# Side-chain replacements in a minibinder against a NIPSNAP domain

The target is a NIPSNAP domain-containing protein, possibly represented here by a single domain. Its binding site combines a β-strand available for backbone pairing with neighbouring strands and helices. The binder is an 82-residue miniprotein.

Target sequence: MIYEQRTYRITPGKAPEFLKLYEAEGLHIITRYAKLAGCWVSDSGVLNAVTFIWAYEDYGHRSAQRAKLGADLEWQNFVPKILSYLVHQESIFLQPAAFSPLD

Starting binder sequence: GLVTGVRKVRDFKDPKKPSVVVIDIDGKEQTVVFSDDLDEVKRQLKKVLGDDFRVVDEKHRIFETTQGQQLLFKDQVKNNNV

Predicted starting complex, target first:
């Protein structure tokens, strides 16, 4: 398994509204293509940030699943609803250590 | 140089601005701009990394540094890459 950490900086004060909308309308779509390992709101450091960690089998699988997500019409209709909340996005990739509780 | 960081970045303040891969080499940030032109990506990587990268998957635009860091340049199709 490989993991992608996606961190979004959200318009100040709008993180709760973004998460509510994502949970109600976006989560069931993206989870067709990726396993959610966790989602956090920053409590310190860079504030107004939401971090998702997604699991994939490998980098080729991640590439294929992101392409399927991008082609999903429900996702295409959802994304415009959240774009105005977003300021900045960063991604990094993670490989689990042998003792990690996530497989 | 020694690669000390790799991350993908998108700035939503300008929605026409493409995503980039930021590569830190010896404490200095270098950027490779996403492009549908595979040869352009290779050209940028050559400028930043010299010969210290390899192609893993051309179709998916997956590259690897000789130190083993994965560089992914294929995003979702269209401007819905979130």
């Amino acid at each position: 398994m490989i993991y992608e950490q996606r961190t979004y900086r959200i318009t100040p004060g709008k993180a709760p509204e973004f998460l509510k909308l994502y949970e109600a309308e976006g989560l069931h779509i993206i989870t067709r293509y990726a396993k959610l390992a966790g989602c956090w709101v920053s409590d310190s450091g860079v504030l107004n940030a939401v971090t998702f960690i997604w699991a994939y089998e490998d980098y080729g699988h991640r590439s294929a699943q992101r392409a399927k997500l991008g082609a999903d019409l429900e996702w295409q209709n959802f994304v415009p609803k959240i774009l105005s909340y977003l300021v900045h996005q960063e991604s990094i990739f993670l490989q689990p250590a042998a003792f990690s509780p996530l497989d | 140089g020694l690669v000390t960081g790799v991350r993908k970045v998108r700035d939503f303040k300008d929605p026409k601005k493409p995503s980039v891969v930021v590569i830190d080499i010896d404490g200095k940030e270098q950027t490779v701009v996403f492009s549908d032109d595979l040869d352009e990506v290779k050209r940028q990587l050559k400028k930043v990394l010299g010969d210290d990268f390899r192609v893993v998957d051309e179709k998916h635009r997956i590259f690897e540094t000789t130190q083993g860091q994965q560089l992914l340049f294929k995003d979702q199709v269209k401007n819905n890459n979130v």

All structures and binding outcomes here are computed predictions, not measurements.

At the start, binder strand 1 and the loop after it form backbone hydrogen bonds with target V87, Q89 and S91. Binder strands 5 and 6 cover target Y59 and F93, and the binder's C-terminal tail reaches target Y8, R66 and V79. Replacements always refer to the binder.

## The aromatic patch and the tail

When Q70P is introduced into the starting design, predicted binding improves. In binder strand 6, Q70 rests against target Y59, whereas proline reaches target F93 as well. A compact nonpolar ring plausibly suits this aromatic patch better than a polar amide. Q70P is carried forward.

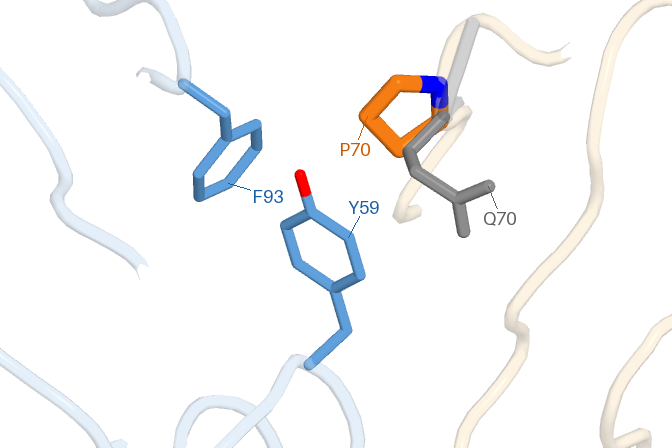
Q70P beside target Y59 and F93, with the old side chain gray, the new one orange and target residues blue. Here and below, any dashes link polar atoms that lie close in one sampled model; the description keeps to bonds found in a majority of the models.

Once R10N, N79K and V82Q are in the sequence, predicted affinity is lower. Binder N10 keeps the backbone pairing with target Q89 and adds a hydrogen bond to it. In the tail, however, position 79 leaves target L83, and position 82 gives up packing against target Y8 and V79. Lost nonpolar contact may be responsible, although no replacement is isolated. None is kept.

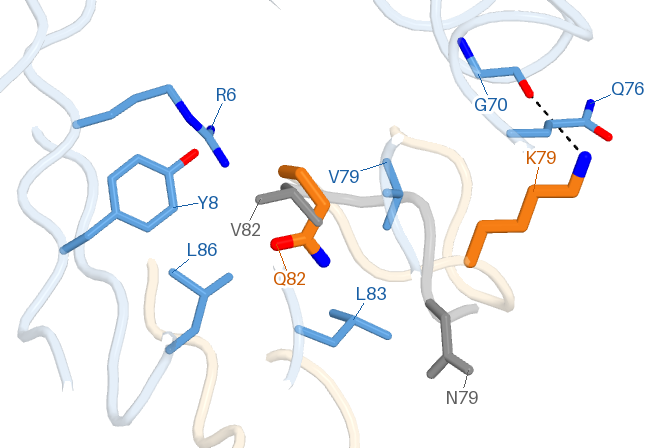
V82Q and N79K with target R6, Y8, Q76, V79 and L83.

## The paired strand and its loop

Versus the best design so far, V9Y is predicted to bind worse. In strand 1, valine touches target H88, and tyrosine extends to target E90 too. The added contact does not explain the decline, though binder L72 also loses target Y59. V9 stays.

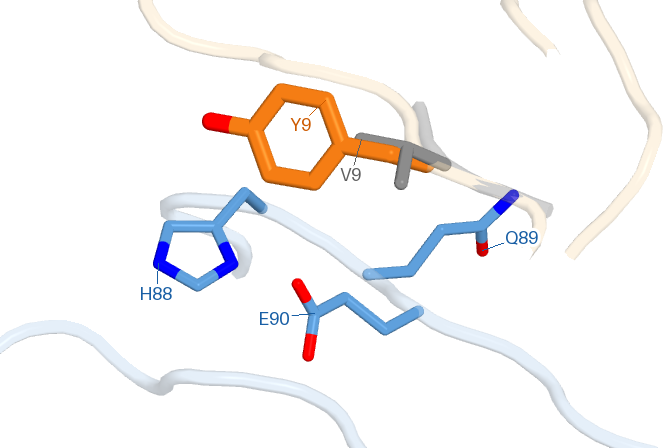
V9Y with target H88, Q89 and E90.

When V9M is introduced instead, predicted binding declines sharply. The mutant cannot be placed reliably on the target, so its contacts are unknown. Together with the tyrosine result, this suggests a preference for small, β-branched valine, which favors strand geometry.

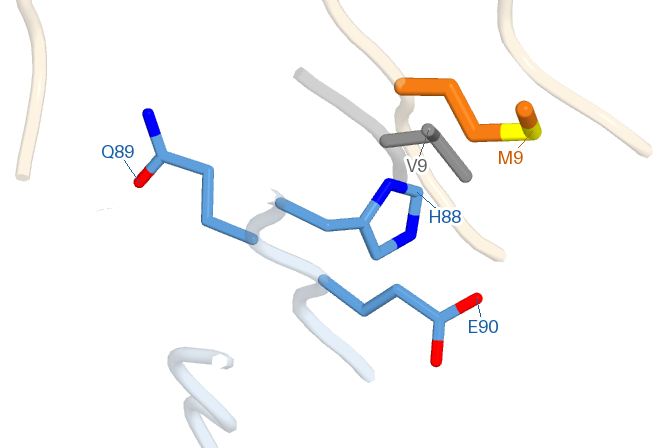
V9M with target H88, Q89 and E90.

With R7H in the sequence, affinity is expected to be far lower. Binder R7 lies against target E90 and forms a salt bridge with it. The mutant has no dependable modelled position, but a shorter, mostly neutral histidine would probably sustain that bridge poorly. R7 is retained.

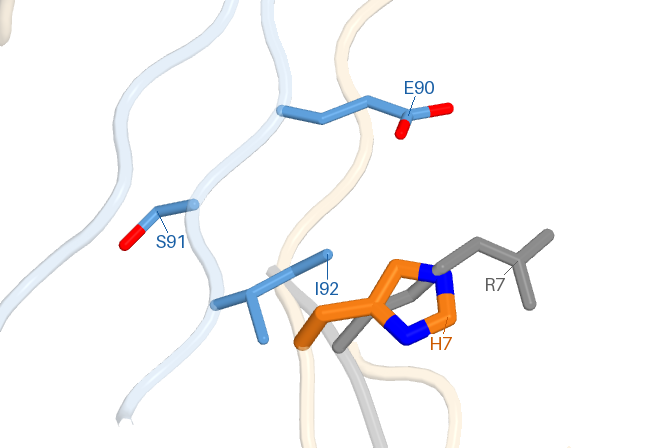
R7H with target E90, S91 and I92.

Compared with the best design so far, R10L is predicted to bind far worse and is dropped. The backbone bond to target Q89 survives, so the local contacts offer no explanation. Farther away, binder I62 loses target Y59 while binder F73 meets the aromatic patch, suggesting a wider rearrangement.

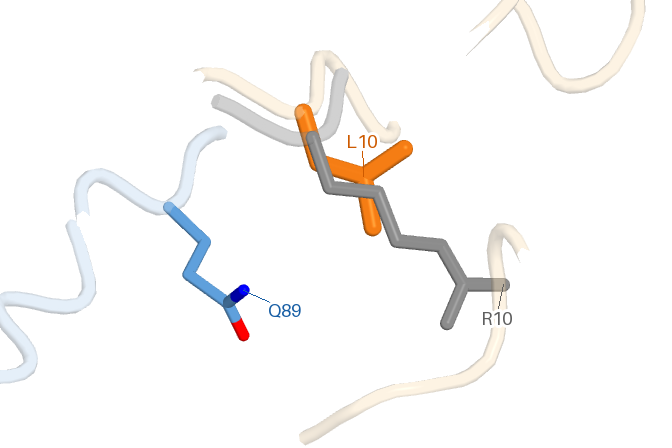
R10L beside target Q89.

When V6Y enters strand 1, modelled binding falls steeply. Binder V6 only grazes target I92, and the mutant yields no trustworthy complex. The bulky ring may disturb the binder's own packing or its approach to the target. Valine remains.

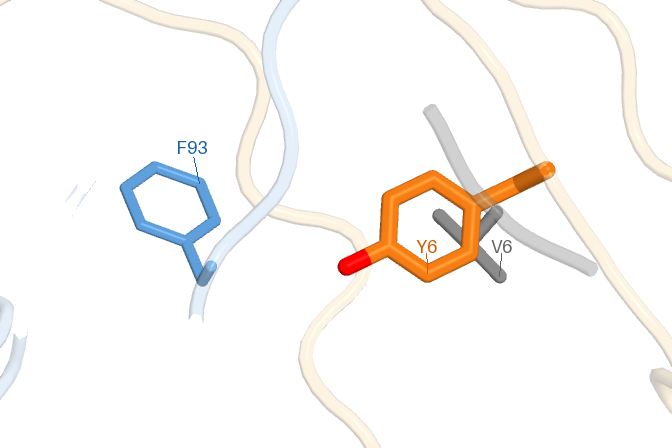
V6Y near target F93, with the mutant laid onto the earlier design's pose.

Once F12P is present, predicted affinity is much lower. Binder F12, in the loop after strand 1, nestles among target L83, L86, V87, H88 and Q89 and bonds to the V87 backbone. Proline loses the L83 and V87 contacts, including that bond. It has neither an aromatic ring nor a backbone NH, and either absence could matter. F12 stays.

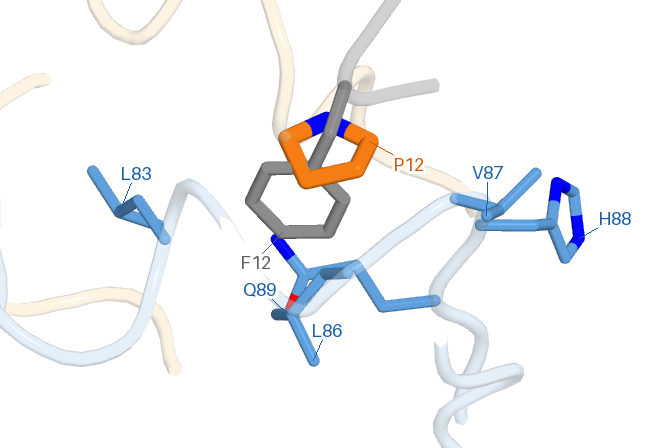
F12P with target L83, L86, V87, H88 and Q89.

## Across the binder's sheet

Versus the best design so far, the mutant carrying K8Q, I25K and P70I is predicted to bind far worse. Binder Q8 keeps the backbone bond to target S91 but sheds lysine's charge interactions. Position 70 loses its hold on target Y59 and F93, while position 25, in strand 2, has no stable target contact before or after. The effects cannot be separated here, and the set is discarded.

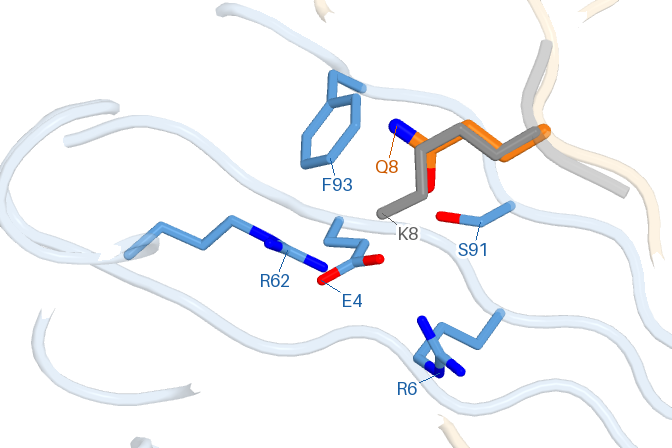
K8Q with target E4, R6, R62, S91 and F93.

When R10Y, K13V and L72Y are introduced together, predicted binding declines greatly. Binder Y10 adds packing against target Q89, and position 13 still only brushes target V87. Position 72, in strand 6, loses target Y59 and F93, and the binder shifts. Tyrosine may fit poorly where leucine sat, but the other replacements could contribute. None is retained.

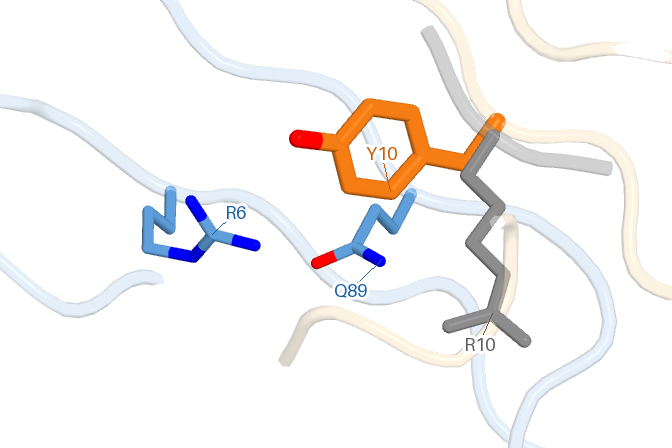
R10Y with target R6 and Q89.

With H60P in place, computed affinity is lower. This binder loop residue widens its contact from target S63 to include Y59 and G60, but binder I62 loses target Y59. The rigid proline may gain its contacts at a neighbour's expense. H60 is kept.

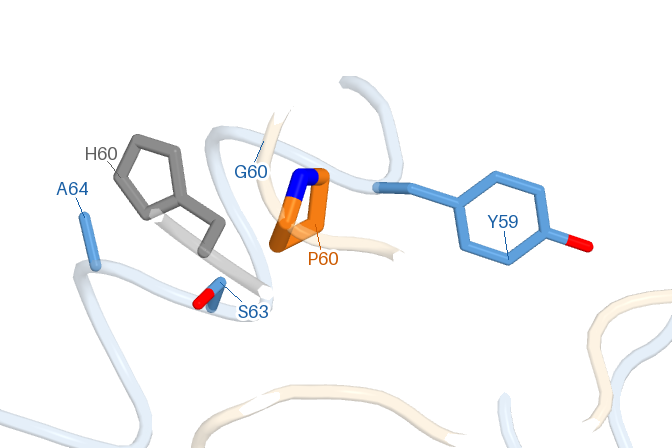
H60P with target Y59, G60, S63 and A64.

Against the best design so far, K8E is predicted to bind better. Binder K8 forms a salt bridge with target E4 but sits close to the positive target residues R6 and R62. Glutamate reverses this arrangement, bridging to R62 while lying near the like charge of E4, and it keeps the backbone bond to target S91. The arginines probably make this pocket more welcoming to an acid. K8E joins Q70P.

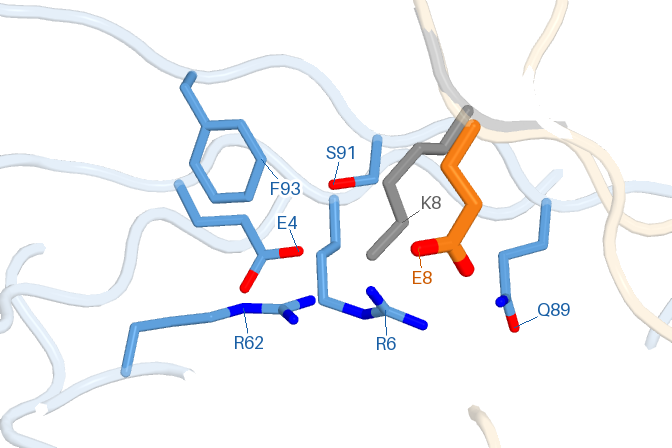
K8E with target E4, R6, R62 and S91.

When R7K, Q76E and V82I are added, predicted binding holds about steady. Binder K7 preserves the salt bridge to target E90, and binder E76 forms a new one with target R66. In the tail, I82 keeps nonpolar contact but loses backbone hydrogen bonds to target R6 and Y8. Gains and losses may cancel, and the set is not adopted.

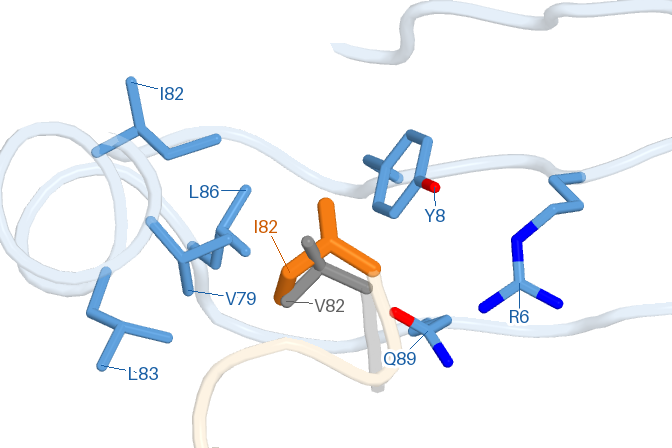
V82I with target R6, Y8, V79 and L86.

Once I25K alone is in the sequence, expected affinity is far lower. Neither side chain contacts the target consistently, yet the binder shifts, with its H60 leaving target S63 and its I62 leaving target Y59. A charge here may disturb the binder's core, which could also account for the earlier decline of the mutant containing I25K. I25 stays.

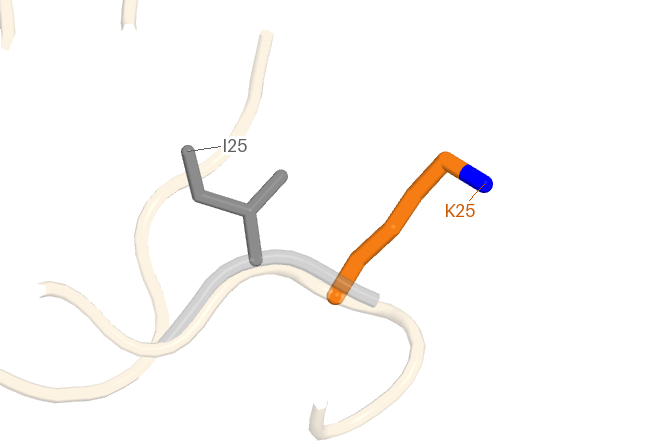
I25K, with the old binder laid onto the new pose and no target residue close enough to draw.

## The loops and the target's helices

Versus the best design so far, the combination of F12L, K13Y and N81Y is predicted to bind far worse and is set aside. Binder Y13 gains packing against target V87, and binder Y81 against target R6 and R66. Leucine at position 12, however, no longer packs against target L83, V87 or H88, and the binder moves. Loss of the aromatic ring is a plausible but unisolated cause.

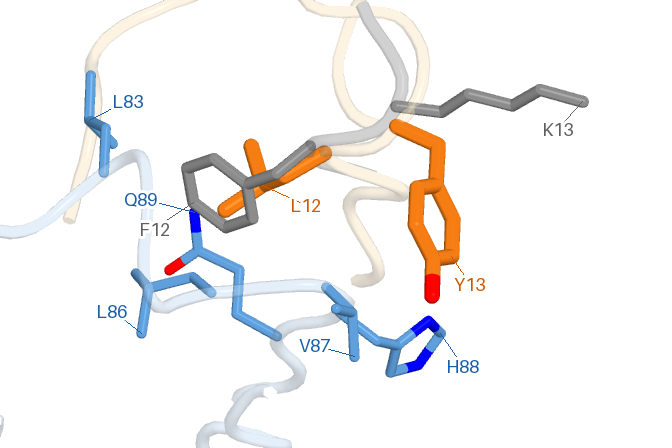
F12L and K13Y with target L83, L86, V87, H88 and Q89.

When D11N, N79W and V82L are introduced, modelled binding declines. Position 11 remains at the fringe of target V87, while binder W79 settles against target R66 and G70. Binder L82 keeps nonpolar contact but loses backbone bonds to target R6 and Y8, and binder N80 loses its bonds to target G70 and W75. The larger side chains may displace the tail. None is carried forward.

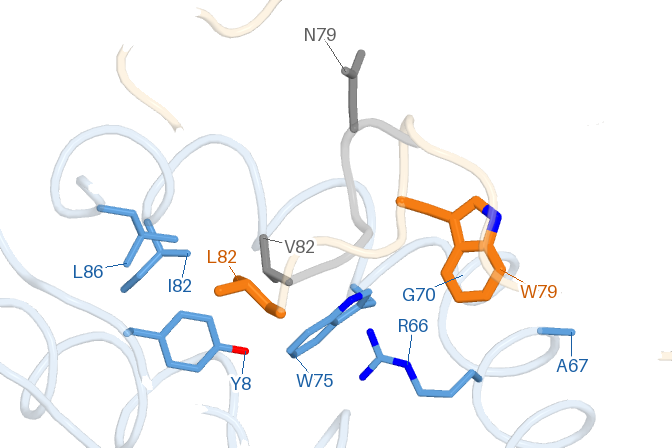
V82L and N79W with target Y8, R66, G70, W75 and I82.

With F12Y in the sequence, predicted affinity is essentially unchanged. Tyrosine preserves the phenylalanine contacts, reaches target Y8 and hydrogen-bonds to target Q89, while the binder's tail loses some backbone bonds. Either aromatic ring appears to suit this site, and F12 is left in place.

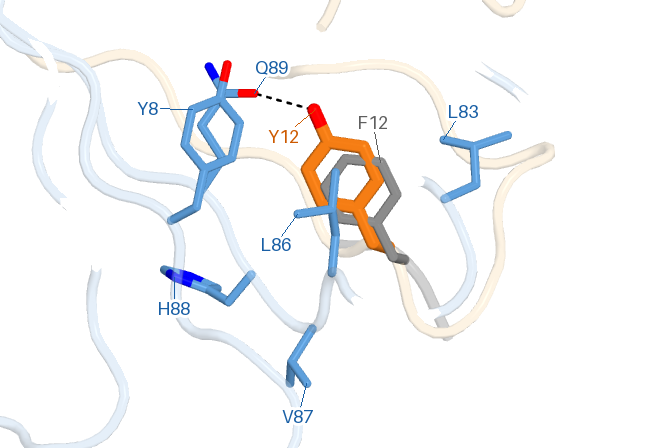
F12Y with target Y8, L83, L86, V87, H88 and Q89.

Relative to the best design so far, the mutant with S19P, R61L and Q76E is predicted to bind better. Binder loop position 76, previously without a stable contact, now lies against target R66 and forms a salt bridge with it. Neither binder P19, in a loop, nor L61, in strand 5, engages the target steadily. The bridge may help, but Q76E also appeared in a neutral combination, so indirect effects of its partners remain possible. All three are kept.

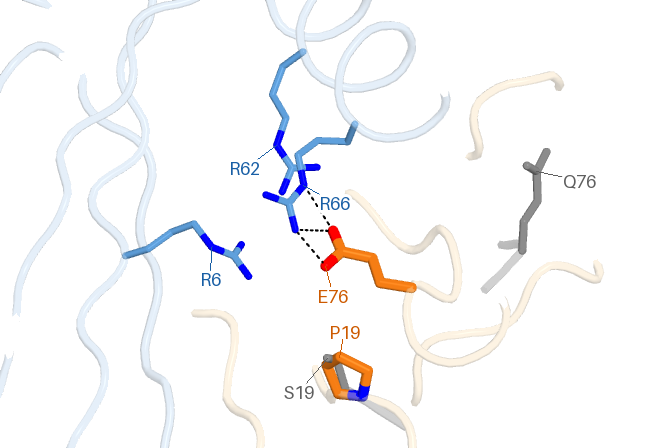
Q76E and S19P with target R6, R62 and R66, the old binder laid onto the new pose.

## The whole interface

The best design overall carries K8E, S19P, R61L, Q70P and Q76E. It is predicted to bind far better than the start, with a confidently modelled interface in which binder E8 now bridges to target R6.

Final binder sequence: GLVTGVREVRDFKDPKKPPVVVIDIDGKEQTVVFSDDLDEVKRQLKKVLGDDFRVVDEKHLIFETTQGQPLLFKDEVKNNNV

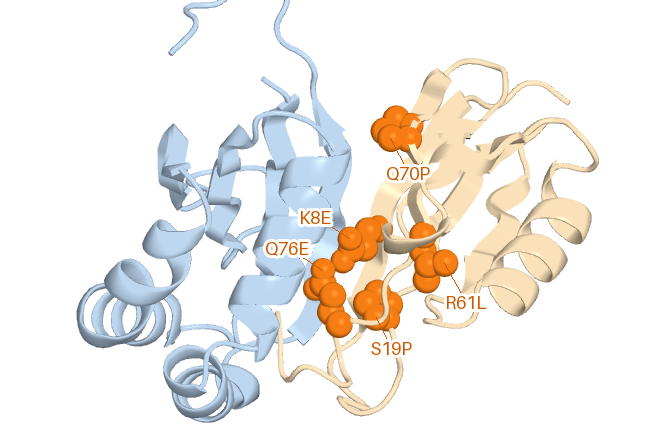
The final complex, with the target pale blue, the binder pale orange and side chains that differ from the start as orange spheres.

The predictions favor a binder that pairs its backbone with target V87, Q89 and S91. Along that stretch, they favor a positive side chain at binder position 7 facing target E90, an acid at 8 near target R6 and R62, valines at 6 and 9, arginine at 10, and phenylalanine or tyrosine at 12. Target Y59 and F93 appear best covered by modest nonpolar side chains such as binder I62, P70 and L72. An acid at binder position 76 complements target R66, and a compact hydrophobic residue at 82 suits target V79 and L86.

The predictions argue against enlarging binder positions 6 and 9, placing proline at 12 or 60, and putting a positive charge at 25. Less certainly, because these replacements came in groups, they also disfavor tyrosine at 72 and a bulkier tail.